Nanobody edits against 6-phosphogluconate dehydrogenase

A phenylalanine on a helix is the only aromatic residue in this site on the target, 6-phosphogluconate dehydrogenase (decarboxylating). Around it lie other helical residues and a short strand. Nothing here is measured: the structures and all effects on binding are computed.

Target sequence: MLSLPSHLCTVVNQDGAAVLDVSRNQISTLNSTGGFVWERLQQGQTVEEIIRGLANESNTDLAIVERGVQAFLEQLKSERLLSI

Starting nanobody: QVQLVESGGGSVQAGGSLRLSCAASGQTFSLAVMGWFRQAPGKEREGVAALSLFVVRPYYADSVKGRFTVSLDNAKNTVYLQMNSLKPEDTALYYCAATYRYPRNPFDPSNYDYWGQGTQVTVSA

A model of the two together, with the target as the first chain:
């Protein structure tokens, strides 16, 4: 089960998101695709739901969207913005 | 399926500034990292700066840290390299590169799938 750390504060807009990690006093900026995915992770959507929603909204092939979402999740883990 | 076009190269005196642009077109959705590389005559291509795109994070080679800044204009699918305090040693052909992967080493050219044709930067003493 994917979960977002509870110590993160987020501002989301159409251009992306800003995520404050108060435990590390660090700010991370997400691009528009990253912001879309991040917002839906906060809402509790599954990765499968997010991939389908993003593909539909962006009019982009499911395989391409899945590749991007998986790369983003990998980066979130490496940035310590995502926990298992 | 991604085309990269660099612009903004030119000649400048030492201490001067230039701003390079890399416009991406084509299937740019899900690009994960864009990088700047340079190659001087007789030398190997080396990584200069990179920008991860999902979580926007800049990376710099030690030789340019504090002088160069990479940034993103998401609306234009364009990455910029602002080069300040230029030195003759910065003279090179500068390349933009892109990949859909999140590489362990953003300065390794083998991690990049798409390349521009390059733009020349010449810094005179």
């Amino acid at each position: 089960m994917l979960s977002l750390p509870s110590h993160l504060c987020t501002v989301v807009n159409q251009d992306g998101a800003a995520v404050l990690d108060v435990s590390r006093n660090q700010i991370s900026t997400l691009n528009s695709t990253g912001g879309f995915v991040w917002e839906r992770l906060q809402q509790g959507q599954t990765v499968e739901e997010i991939i389908r929603g993003l593909a539909n909204e962006s009019n982009t092939d499911l395989a391409i969207v899945e590749r991007g979402v998986q790369a983003f999740l990998e980066q979130l883990k490496s940035e310590r913005l995502l926990s298992i | 399926q991604v085309q990269l076009v660099e612009s903004g190269g030119g000649s400048v005196q030492a201490g001067g500034s230039l701003r390079l642009s890399c416009a991406a077109s084509g299937q740019t959705f899900s690009l994960a990292v864009m990088g700047w590389f340079r190659q001087a005559p007789g030398k190997e291509r080396e990584g200069v700066a990179a920008l991860s795109l999902f979580v926007v994070r800049p990376y710099y080679a030690d030789s340019v840290k504090g002088r160069f800044t990479v940034s993103l204009d998401n609306a234009k699918n364009t990455v910029y390299l602002q080069m300040n305090s230029l030195k003759p040693e910065d003279t090179a052909l500068y390349y933009c590169a892109a990949t859909y992967r999140y590489p362990r080493n953003p300065f390794d050219p083998s991690n990049y799938d798409y390349w521009g044709q390059g733009t020349q930067v010449t810094v005179s003493a």

Numbering runs sequentially along each chain, without an antibody scheme. At the start, the binder's CDR2 loop forms backbone hydrogen bonds with target T29 and N31 and rests side chains against target F72, while CDR1 and CDR3 touch the nearby helices. Every edit is in the binder, and each mutant is built from, and compared with, the best design so far.

1. Is complex formation favoured or disfavoured by V55→F in CDR2? Prediction: disfavoured. Binder V55 nestles against target L30, F72, Q75 and E79. Phenylalanine also reaches target L76, but the hydrogen bonds to target Q75 from its own backbone and from binder S52 disappear. The ring may be too bulky to fit without shifting the loop.

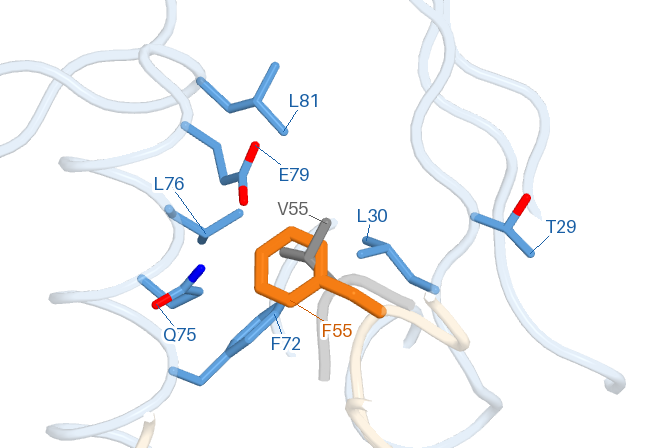
V55→F beside target L30, F72, Q75 and L76, with the old side chain gray, the new one orange and target residues blue. These views use one predicted model apiece and draw its polar contacts as dashes; the discussion ignores those that don't recur across predictions.

2. Would the CDR2 mutant S52→N be a stronger or a weaker candidate for binding? Prediction: weaker, it seems. Binder S52 hydrogen-bonds to target Q75, whereas asparagine only leans on it. A polar amide that finds no bonding partner may offer too little in exchange.

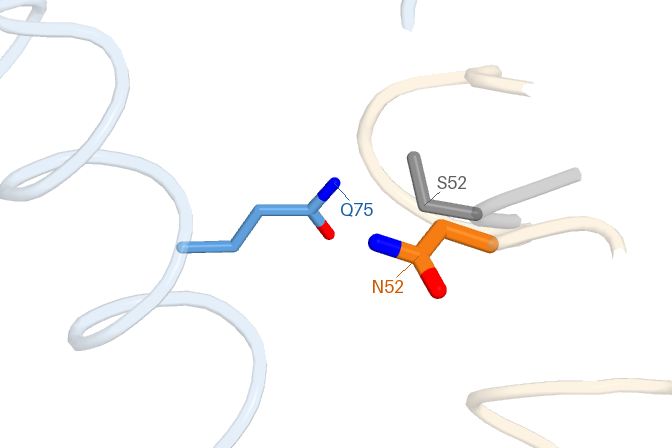
S52→N beside target Q75.

3. Does F54→Q in CDR2 leave less affinity than the best design so far? Prediction: yes, it retains less. The binder's ring lies against target T33, G68 and F72. Glutamine keeps the backbone bond to target N31 and touches N31 and F72, but loses T33 and G68. Glycine has no side chain and leaves room on a helix, which a flat ring probably fills better.

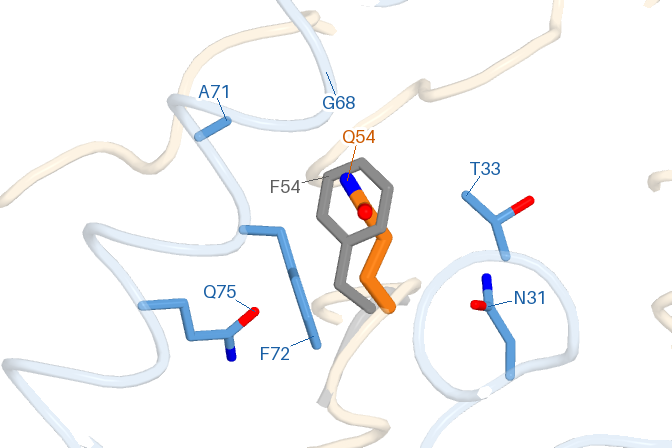
F54→Q among target N31, T33, G68 and F72.

4. How would you describe the impact on binding of S30→H in CDR1 together with V55→T? Prediction: strongly negative, most likely. Binder S30 only grazes target I64, V65 and G68, while V55 sits in a largely nonpolar hollow. The mutant cannot be placed reliably, so its contacts are unknown. Threonine's hydroxyl may suit that hollow poorly, but histidine could equally be responsible.

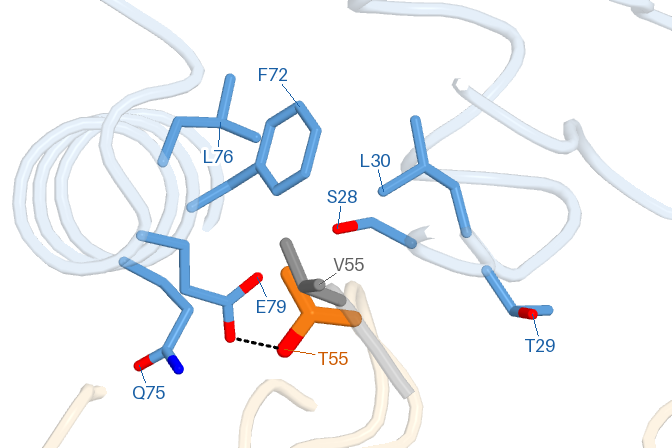
V55→T with target L30, F72, Q75 and L76.

5. Is complex formation favoured or disfavoured by F54→Q combined with Y59→V, both in CDR2? Prediction: heavily disfavoured. No dependable arrangement of the complex emerges. F54→Q alone costs less, so Y59→V appears to add to the damage. Binder Y59 merely brushes target E79, which explains little; perhaps it supports the loop itself.

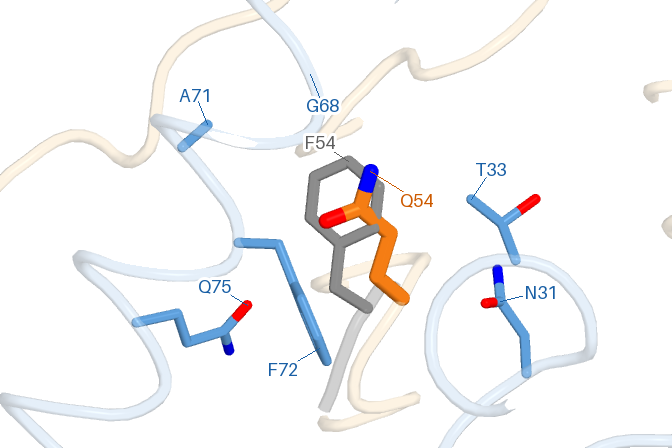
F54→Q with target T33, G68, A71 and F72.

6. Would the CDR2 mutant carrying V55→I and V56→I be a stronger or a weaker candidate? Prediction: stronger, it seems. Binder I55 keeps valine's contacts, including the backbone bond to target Q75, and extends to target L76. Binder I56 keeps the backbone bond to target T29 while its side-chain contact moves from T29 to N31. One extra carbon at 55 plausibly fills the hollow without strain, though neither edit is tested alone. Both are carried forward.

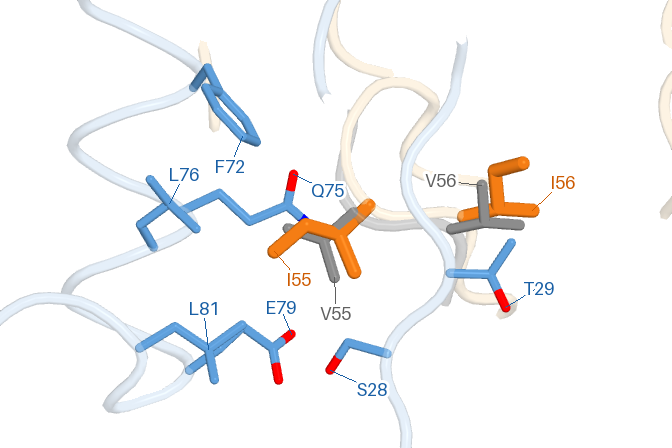
V55→I and V56→I with target T29, F72, Q75 and L76.

7. Does F54→K leave less affinity than this new best design so far? Prediction: yes, far less. Lysine still bonds through its backbone to target N31 and touches T33 and F72, but loses G68. Binder I55 also gives up its bond to target Q75, and new contacts from binder F29 and Y102 do not compensate. A flexible, charged chain is probably a poor substitute for a ring on this mostly nonpolar patch.

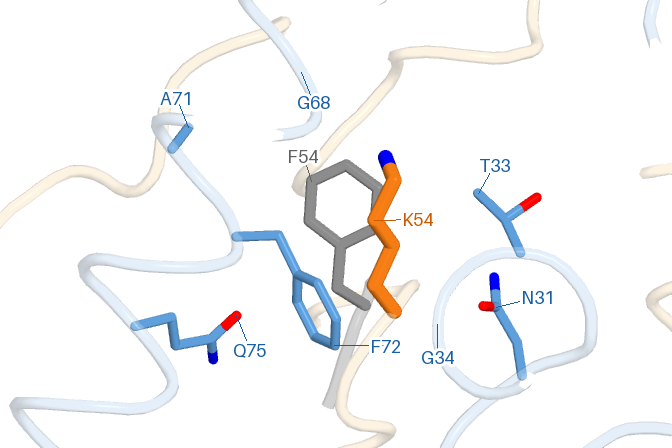
F54→K among target N31, T33, G68 and F72.

8. What impact does Y102→W in CDR3 have on binding? Prediction: negligible, most likely. Binder Y102 rests on target Q75, and tryptophan spreads further, to A71 and E74. Covering more of this fairly polar helix face apparently brings no net gain, so tyrosine stays.

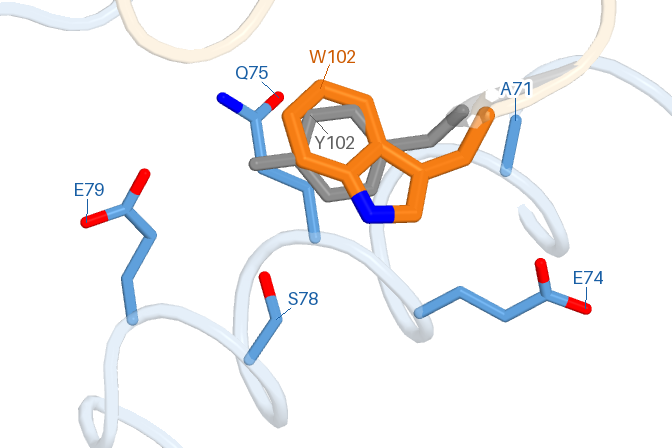
Y102→W along target A71, E74 and Q75.

9. Is complex formation favoured or disfavoured by F54→I with Y102→M? Prediction: disfavoured. Methionine keeps tyrosine's contact with target Q75. Isoleucine, like glutamine, touches target N31 and F72 but loses T33 and G68. This suggests that position 54 needs a ring's shape as well as nonpolar character, although the paired edits cannot be separated.

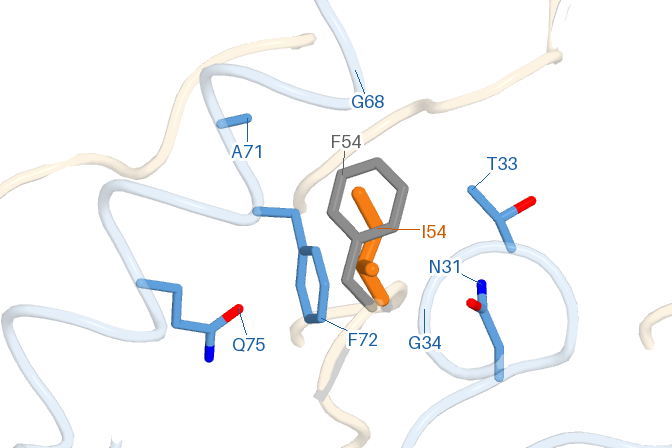
F54→I among target N31, T33, G68 and F72.

10. Would the CDR2 mutant with L53→G and I55→L be a stronger or a weaker candidate? Prediction: much weaker, it seems. Binder L53 bonds to target N31 through its backbone, and I55 fills the hollow beside target F72. The mutant's position on the target is too uncertain to read. Glycine may loosen the loop, and leucine branches differently from isoleucine; either could matter.

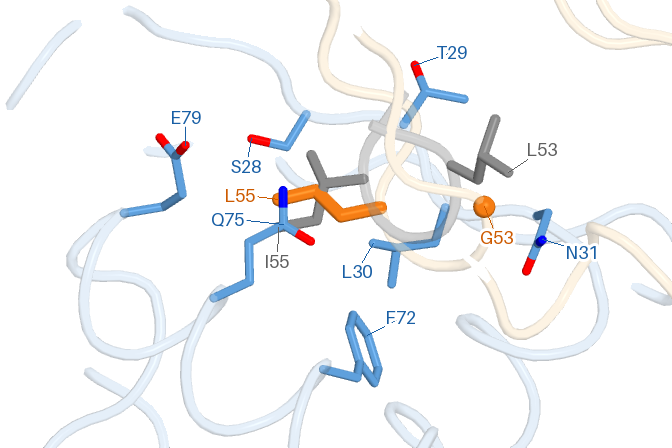
L53→G and I55→L with target L30, N31, F72 and Q75.

11. Does S30→L in CDR1 with R57→K in CDR2 leave less affinity than the best design so far? Prediction: no, it holds more. Where serine scarcely reaches, binder L30 settles against target I64, V65 and G68. Binder F29 loses target V65 but gains a backbone bond to T33. Lysine keeps arginine's salt bridge to target E79 and drops its hydrogen bond to S28. The added nonpolar contact is the likelier cause, though it is not isolated. Both edits are kept.

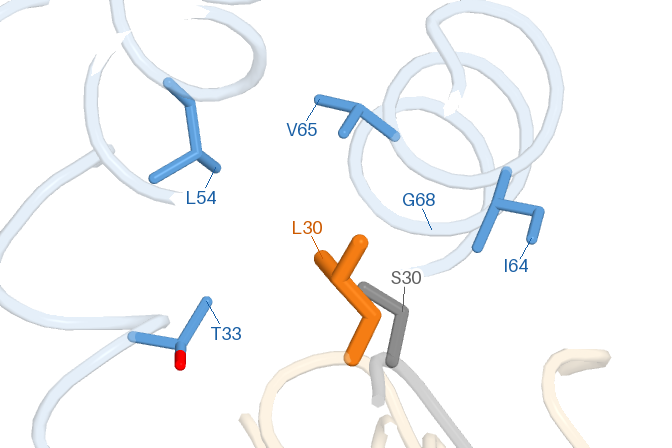
S30→L beside target I64, V65 and G68.

12. How would you describe the impact of S52→F on binding? Prediction: positive, most likely. The binder trades its hydrogen bond to target Q75 for a ring lying against that residue. Asparagine also loses this bond and fares worse, so the replacement seems to be what counts: a broad ring may cover the glutamine better than a small amide does. The edit is carried forward.

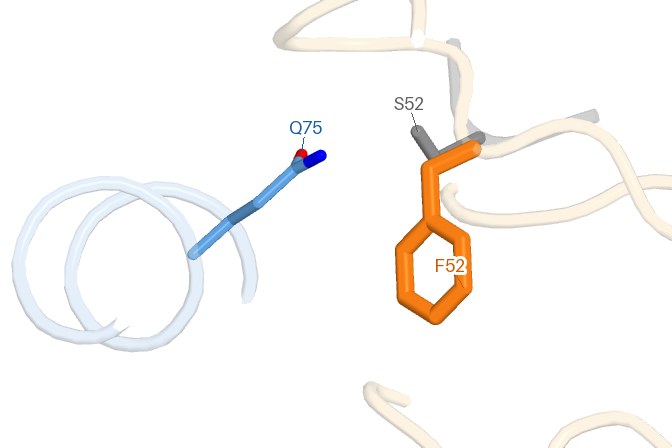
S52→F beside target Q75.

13. Is complex formation favoured or disfavoured by L53→N with I56→T? Prediction: disfavoured. Both binder positions keep their backbone bonds, 53 to target N31 and 56 to target T29, so the contacts do not explain the result. The nonpolar side chains may help hold CDR2 in shape.

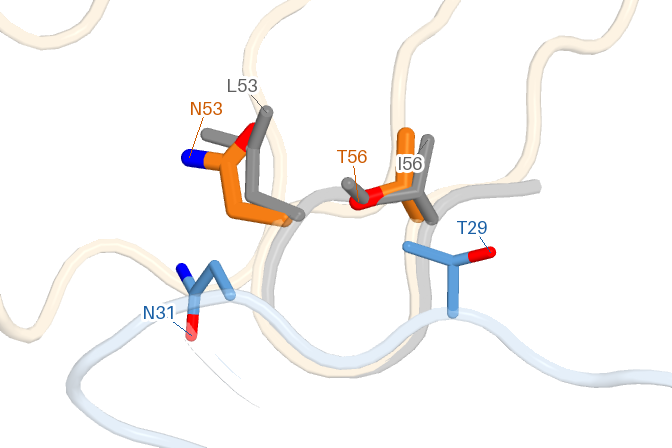
L53→N and I56→T with target T29 and N31.

14. Would the mutant with M34→V in CDR1 and Y100→R in CDR3 be a stronger or a weaker candidate? Prediction: neither; it seems about equivalent. Binder position 34 makes no lasting target contact with either side chain. Binder Y100 skims target A71, whereas arginine meets I64 and R67. Binder L30 gains contact with target T33 and G68, but binder F29 loses its bond to T33. These changes may cancel, and neither edit is kept.

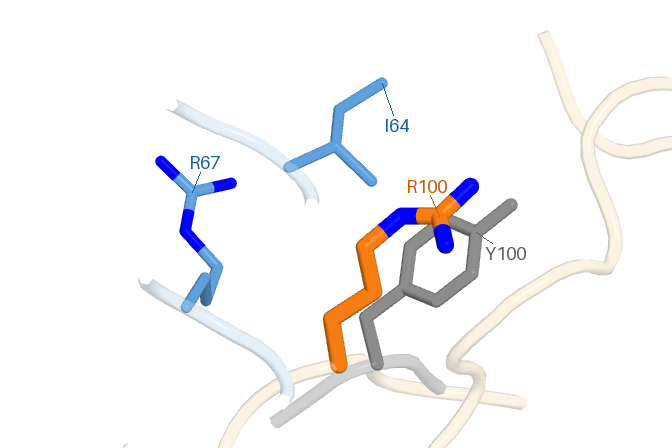
Y100→R beside target I64 and R67.

15. Does F29→S with M34→V, both in CDR1, leave less affinity? Prediction: no, it retains about the same. Serine keeps the backbone bond to target T33 but gives up the ring's contacts with target L54, S58 and T60, while binder R101 now touches target R67. Position 34 again stays clear of the target. The ring appears to contribute less than its contacts suggest, but with no gain, F29 and M34 stay.

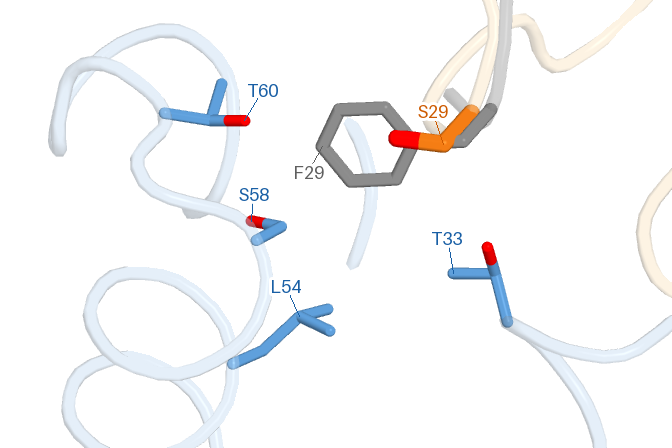
F29→S with target T33, L54, S58 and T60.

16. What impact do I55→N and Y102→G together have on binding? Prediction: strongly negative, most likely. One edit puts a polar amide into the hollow by target L30, F72 and L76. The other removes a tyrosine that by now lies along target A71, E74 and Q75 and hydrogen-bonds to S78. No trustworthy complex results, and either loss might account for that.

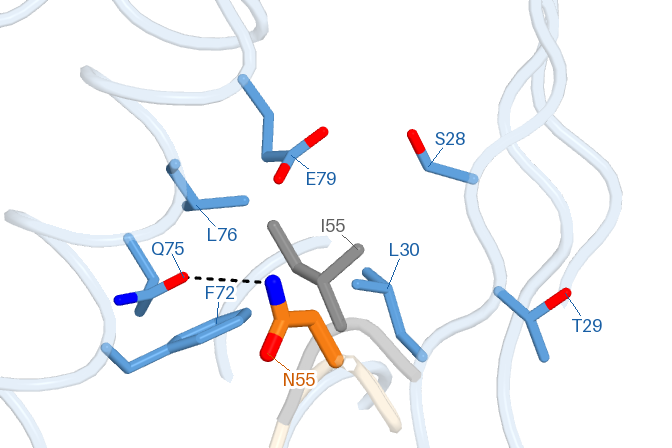
I55→N with target L30, F72, Q75 and L76.

17. Is complex formation favoured or disfavoured by Y100→R alone? Prediction: neither; it is essentially unaffected. The contacts change as in mutant 14, with arginine reaching target I64 and R67 and binder F29 losing its bond to target T33. Placing two positive charges together may offset the added contact. The match also suggests that M34→V does little. Tyrosine stays.

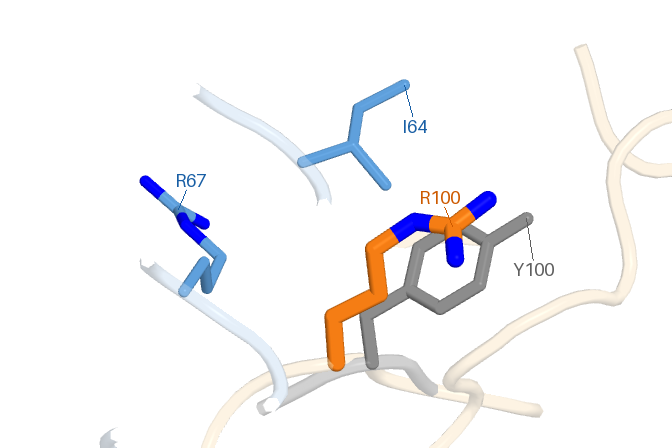
Y100→R near target I64 and R67.

The overall best design is mutant 12, which carries S30→L, S52→F, V55→I, V56→I and R57→K and is predicted to bind far better than the start.

Final nanobody: QVQLVESGGGSVQAGGSLRLSCAASGQTFLLAVMGWFRQAPGKEREGVAALFLFIIKPYYADSVKGRFTVSLDNAKNTVYLQMNSLKPEDTALYYCAATYRYPRNPFDPSNYDYWGQGTQVTVSA

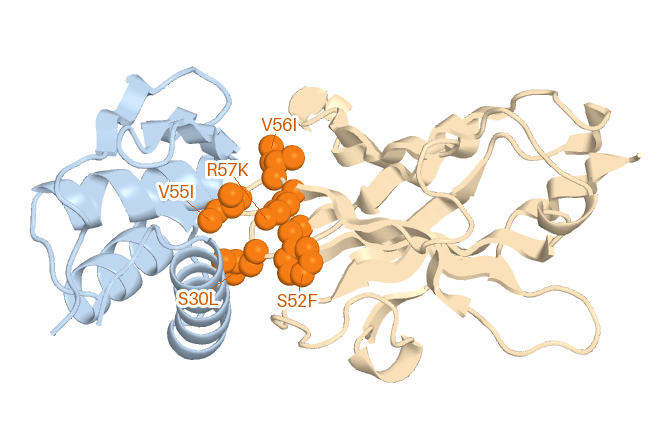
The whole final complex, with the target pale blue, the binder pale orange and side chains that differ from the start as orange spheres.

What does this target want from a binder? The predictions favor an interface centred on CDR2, whose backbone bonds to target T29, N31 and Q75. They favor phenylalanine at binder 54 over target G68 and F72, isoleucine at 55 in the hollow by target L30 and L76, and a ring at 52 against target Q75. The preferred designs also have nonpolar side chains at 53 and 56, a positive charge at 57 facing target E79, and leucine at 30 against target I64 and V65, though these are supported only by paired edits. Tyrosine and tryptophan serve about equally at 102, and binder positions 29, 34 and 100 tolerate the changes tried.

The predictions argue against glutamine or lysine at binder 54, a bulky ring at 55 and asparagine at 52. With less certainty, because other edits accompany them, they also discourage isoleucine at 54, leucine or polar residues at 55, polar residues at 53 and 56, glycine at 53 or 102, and valine at 59.